Client: How can an antibody cover a patch of exposed hydrophobic side chains while accommodating the glutamates among them? The target is protein DsrB from Chimaeribacter: MQVNDLVTVKTDGGPRREGVILAVEQFNEGVMYLVQLEDYPTGIWFFNEVDSLDGTFVEPRTPPSSS

The starting Fv is: VH: QVQLQQSGPELVRPGASVKMSCKASGYTIDYYFIHWVKQRPGQALEWIGMIFYYNGMTTLNQKFRGKATLNVDKSSNTAYMQLSSLTSEDSAVYYCARGNLGFDYWGQGTTLTVSS VL: DIQMTQSPASLSASVGETVTITCRASENINNFLTWYQQKQGKSPQLLVYNANNLAEGVPSRFSGSGSGTQFSLKINSLQPEDFGGYFCQHSLGSPKTFGGGTKLEVK

Consultant: It must balance nonpolar fit against polar pairing. Every complex here is a computed model, and every outcome a prediction rather than a measurement. H: and L: mark the binder's heavy and light chains, target residues have no prefix, and numbering is sequential along each chain.

Client: What about H:F33L + H:Y54F + H:N100T? H:Phe33 touches Phe27, Met32 and Trp45, while H:Tyr54 has no consistent partner. H:Asn100 meets Leu34 and hydrogen-bonds to Trp45 and the Thr42 and Gly43 backbone.

Consultant: This mutant is predicted to stabilize the complex and becomes the running best. H:Leu33 keeps Met32 and Trp45, H:Thr100 keeps only Leu34, and H:Phe54 stays unengaged. These diminished contacts don't explain the gain.

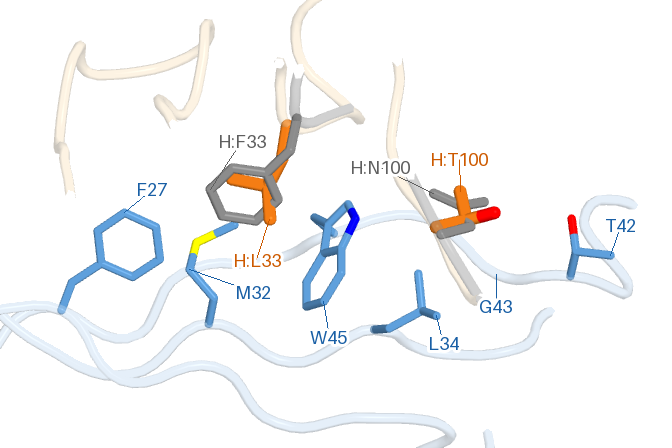
H:N100T and H:F33L, old side chains gray and new orange, with target residues including Met32, Leu34 and Trp45 in blue. Dashes in these pictures mark polar contacts in a single prediction; the discussion ignores those that don't recur across predictions.

Client: And H:L101M + L:K96Y? H:Leu101 rests against Leu22 and Leu34, and L:Lys96 forms a salt bridge with Glu25.

Consultant: The pair is predicted to destabilize the complex and is dropped. Methionine keeps the leucine's partners, but tyrosine offers Glu25 only a hydrogen bond. Losing the charge pairing is the likelier cost.

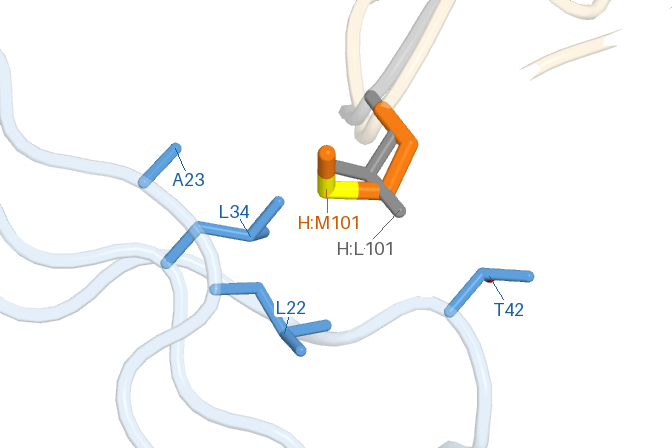
H:L101M beside Leu22 and Leu34.

Client: How does H:T58S + H:T100W fare? H:Thr58 grazes Phe27, and H:Thr100 sits against Leu34.

Consultant: It is predicted to destabilize the complex greatly. No reliable binding arrangement emerges, so new contacts are unknown. Tryptophan may be too bulky here.

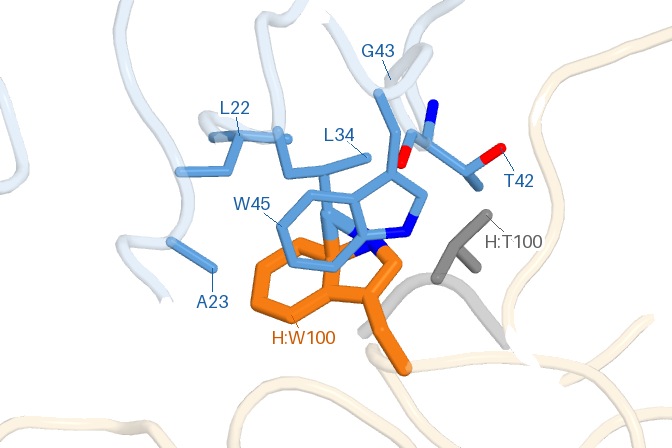
H:T100W with Leu34, Thr42, Gly43 and Trp45.

Client: What of H:M57I + L:S91I? H:Met57 contacts Phe27, Glu29 and Phe47, while L:Ser91 just reaches Glu25.

Consultant: Together they are predicted to stabilize the complex, and both carry forward. H:Ile57 meets Phe27, Met32 and Phe47, and L:Ile91 remains marginal. A stiffer, branched side chain may suit those aromatic rings, though neither change is isolated.

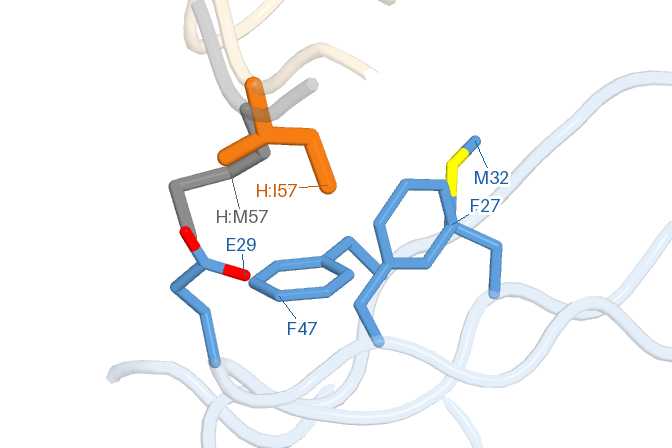
H:M57I among Phe27, Glu29, Met32 and Phe47.

Client: Consider H:Y31K + L:K96Y. H:Tyr31 lies against Tyr40 and Ile44, its backbone hydrogen-bonded to that of Trp45. L:Lys96 pairs with Glu25.

Consultant: The prediction is strong destabilization, leaving the running best in place. The binder's placement is uncertain, but giving up both aromatic packing and a salt bridge could be responsible.

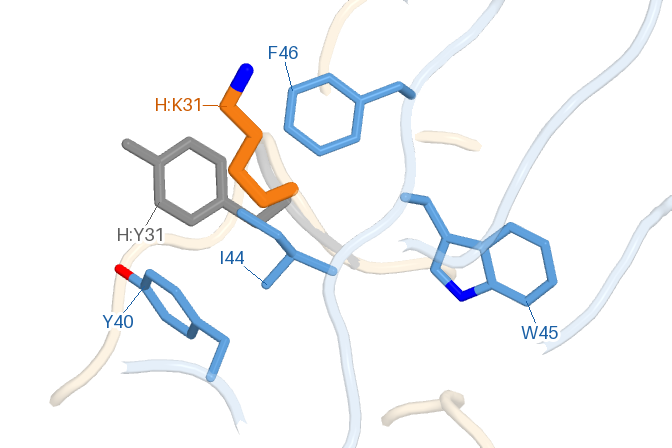
H:Y31K near Tyr40, Ile44 and Trp45.

Client: And H:I29F + H:N55R? H:Ile29 makes no lasting target contact, and H:Asn55 brushes Phe47.

Consultant: This mutant is predicted to stabilize the complex and takes over as the running best. H:Arg55 forms a salt bridge with Glu49, while H:Phe29 stays off the target. H:Phe54 shifts from target Phe57 to Phe47, H:Phe52 loses Trp45 and Phe47, and L:Phe32 gains Val3. The charge pair plausibly helps, but so might the repacking.

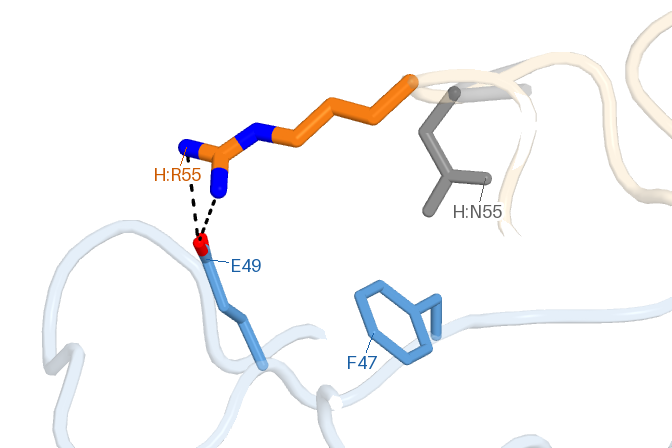
H:N55R with Phe47 and Glu49.

Client: What happens with H:Y31W + H:T59W? H:Tyr31 covers Tyr40 and Ile44, and H:Thr59 skims Gln26 and Phe27.

Consultant: They are predicted to destabilize the complex, so neither stays. H:Trp31 retains the tyrosine's contacts, and H:Trp59 settles against Phe27. The contacts offer no clear reason for the setback.

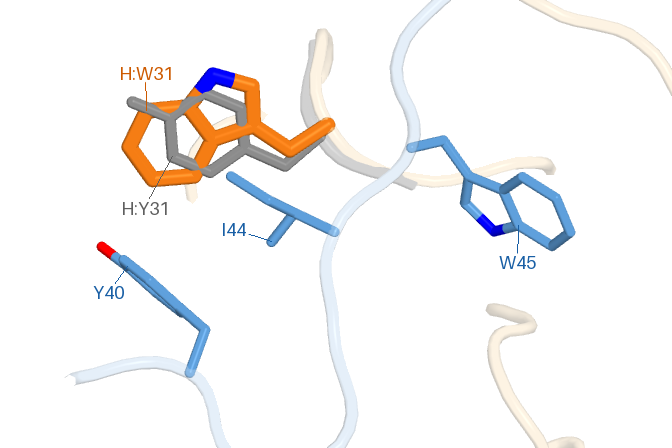
H:Y31W beside Tyr40, Ile44 and Trp45.

Client: How about H:Y31G + H:L33E? H:Tyr31 has those same partners, and H:Leu33 touches Met32 and Trp45.

Consultant: That is predicted to destabilize the complex severely. H:Gly31 keeps only the backbone bond. H:Glu33 retains the leucine's contacts but lies near Glu25. H:Met50 loses Glu25, and H:Phe52 regains Trp45. Charge repulsion and lost packing probably both contribute.

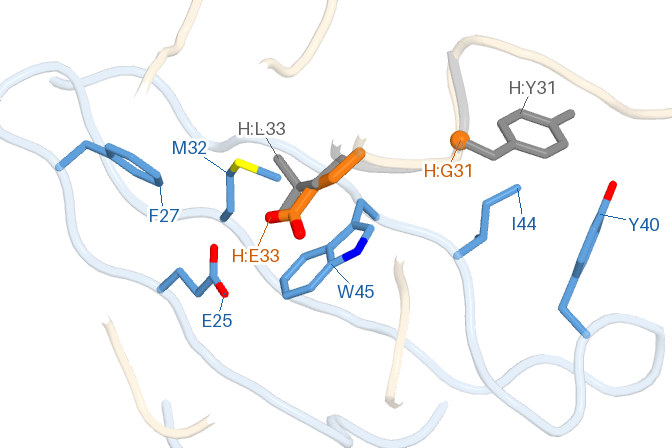
H:L33E and H:Y31G with Glu25, Met32, Tyr40, Ile44 and Trp45.

Client: And H:I57V + H:T58I + H:T100V? In the running best, H:Ile57 contacts Phe27, Glu29 and Phe47, H:Thr58 grazes Phe27, and H:Thr100 meets Leu34.

Consultant: A large destabilization is predicted. Each new residue keeps its predecessor's partners, although H:Phe54 loses Phe47. Looser packing or the missing threonine hydroxyls might matter, but the contacts hardly account for so large an effect.

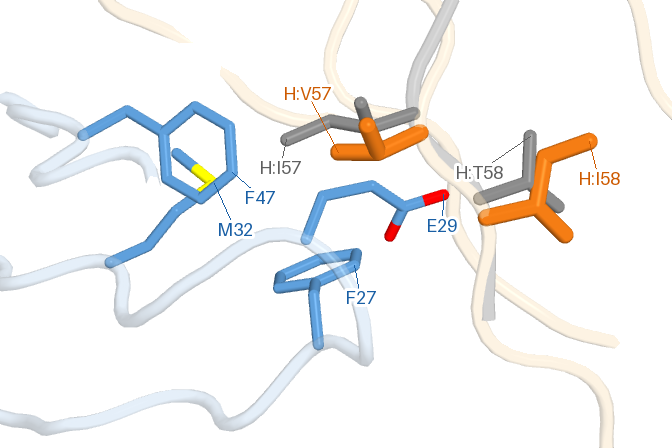
H:I57V and H:T58I near Phe27, Glu29 and Phe47.

Client: What about H:Y31S + H:L33F? H:Tyr31 leans on Tyr40 and Ile44, and H:Leu33 on Met32 and Trp45.

Consultant: This mutant is predicted to destabilize the complex. Serine keeps Ile44 and the backbone bond but loses Tyr40. H:Phe33 adds Phe27 as H:Met50 loses it, and H:Phe52 gains Trp45. Restoring the phenylalanine apparently doesn't compensate for removing the tyrosine ring.

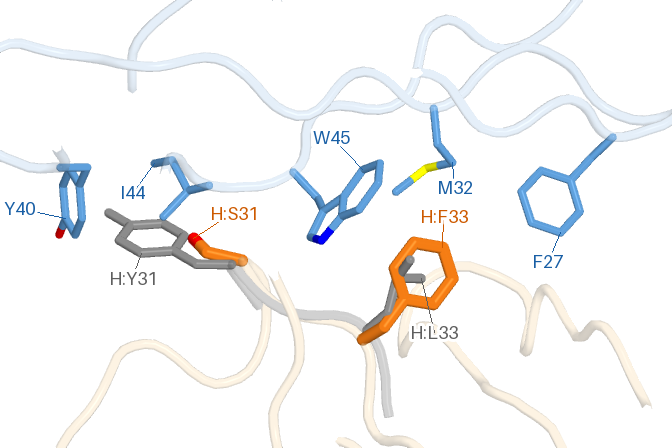
H:L33F and H:Y31S with Phe27, Met32, Tyr40 and Ile44.

Client: Take H:Y31L + H:F54S. The old rings meet Tyr40 and Ile44 at H:31, and Phe47 at H:54.

Consultant: The changes are predicted to destabilize the complex greatly. Leucine holds Ile44 and the backbone bond without reaching Tyr40, and serine loses Phe47. Removing ring-to-ring contact in both places is the likely cause.

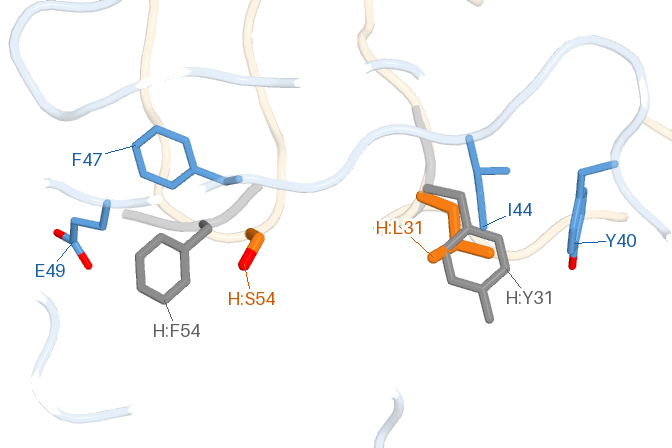
H:Y31L and H:F54S with Tyr40, Ile44 and Phe47.

Client: How does H:L33I + L:K96R compare? H:Leu33 contacts Met32 and Trp45, and L:Lys96 bridges to Glu25.

Consultant: It is predicted to destabilize the complex. Those contacts all persist, but H:Met50 loses Phe27 and L:Phe32 loses Val3, while H:Phe52 gains Trp45. Shape seems to matter even when the chemistry is conserved.

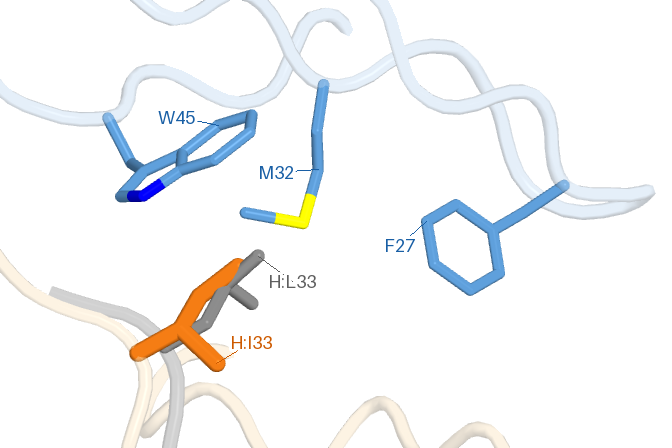
H:L33I among Phe27, Met32 and Trp45.

Client: And H:I57G + H:L101P? H:Ile57 sits against Phe27, Glu29 and Phe47, and H:Leu101 against Leu22 and Leu34.

Consultant: Severe destabilization is predicted, with no dependable model of the contacts. Glycine removes a hydrophobic side chain, and proline may distort the CDR-H3 loop. Either could disrupt the fit.

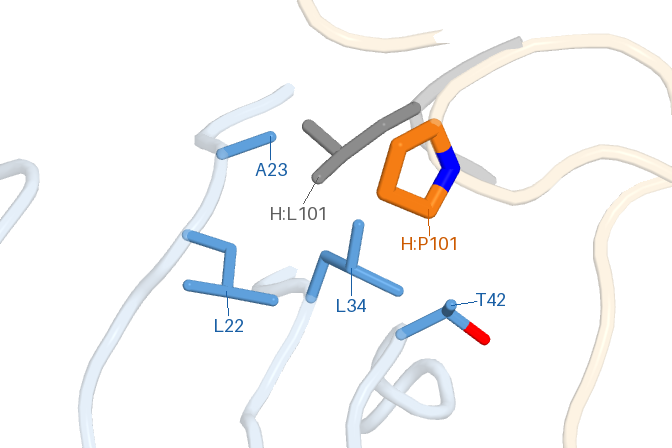
H:L101P near Leu22 and Leu34.

Client: What of H:Y32F + H:F52K + H:F54I? The old residues touch Ile44, Met32 and Phe47, respectively.

Consultant: The combination is predicted to destabilize the complex strongly. H:Phe32 keeps Ile44 and H:Lys52 keeps Met32, but H:Ile54 disengages, while H:Arg55 adds packing against Glu49. A charge beside nonpolar Met32 and the loss of Phe47 are both plausible costs.

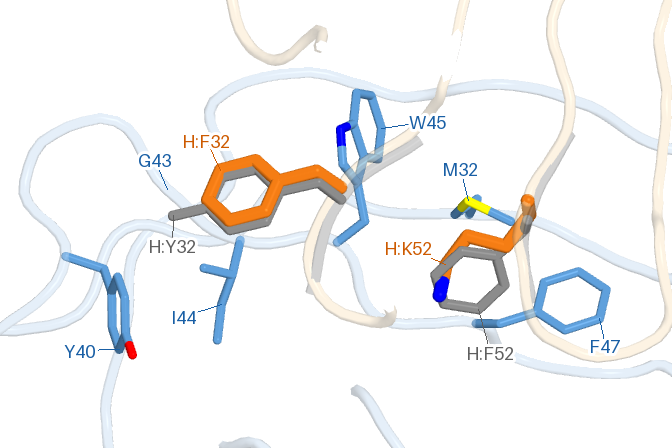
H:Y32F and H:F52K with Met32, Ile44 and Trp45.

Client: How about H:F54I + H:T100Y + L:S94H? H:Phe54 meets Phe47, H:Thr100 meets Leu34, and L:Ser94 brushes Glu25.

Consultant: This mutant is predicted to destabilize the complex greatly. H:Ile54 contacts Met32 and Phe47, and H:Tyr100 spreads over Ala23, Glu25, Leu34 and Trp45. Both H:Tyr100 and L:His94 hydrogen-bond to Glu25. However, H:Gly99 loses its backbone hydrogen bond to Trp45, H:Met50 loses Phe27, and L:Phe32 loses Val3. The added bulk may displace more useful interactions than it creates.

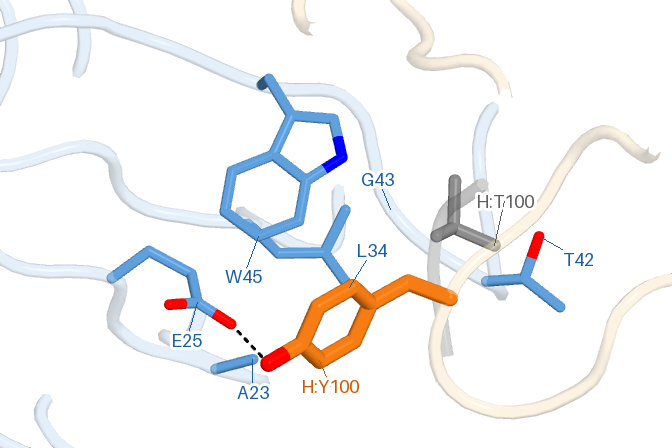
H:T100Y among Ala23, Glu25, Leu34 and Trp45.

Client: Which design is best overall?

Consultant: The one carrying H:I29F + H:F33L + H:Y54F + H:N55R + H:M57I + H:N100T + L:S91I. Together these are predicted to stabilize the complex greatly relative to the start, with a confidently modelled interface. Its sequence is: VH: QVQLQQSGPELVRPGASVKMSCKASGYTFDYYLIHWVKQRPGQALEWIGMIFYFRGITTLNQKFRGKATLNVDKSSNTAYMQLSSLTSEDSAVYYCARGTLGFDYWGQGTTLTVSS VL: DIQMTQSPASLSASVGETVTITCRASENINNFLTWYQQKQGKSPQLLVYNANNLAEGVPSRFSGSGSGTQFSLKINSLQPEDFGGYFCQHILGSPKTFGGGTKLEVK

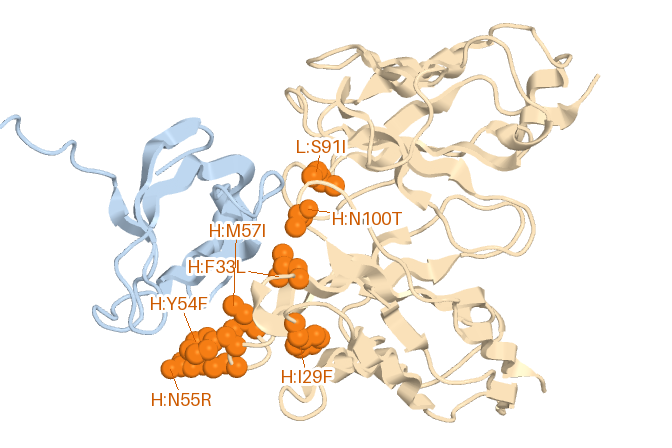
The whole final complex, target pale blue and binder pale orange, with side chains that differ from the start as orange spheres.

Client: What does this target want from a binder?

Consultant: The predictions favor close hydrophobic packing, with positive charges placed at the glutamates. Aromatic rings suit H:31, where tyrosine covers Tyr40 and Ile44, and H:52 and H:54, where phenylalanines meet Met32 and Phe47. Medium aliphatic side chains fill in: H:Leu33 against Met32 and Trp45, H:Ile57 against Phe27 and Phe47, and H:Leu101 against Leu22 and Leu34. Compact threonine fits at H:100. L:Lys96 pairs with Glu25 and H:Arg55 with Glu49, while the backbones of H:Tyr31 and H:Gly99 hydrogen-bond to Trp45.

They disfavor large rings at H:100, charges at H:33 or H:52, shorter side chains at H:57, proline at H:101, and the replacements tried for H:Tyr31, H:Phe54 and L:Lys96. Because the changes come in groups, each preference is an inference, and extra contacts alone don't ensure better predicted stability.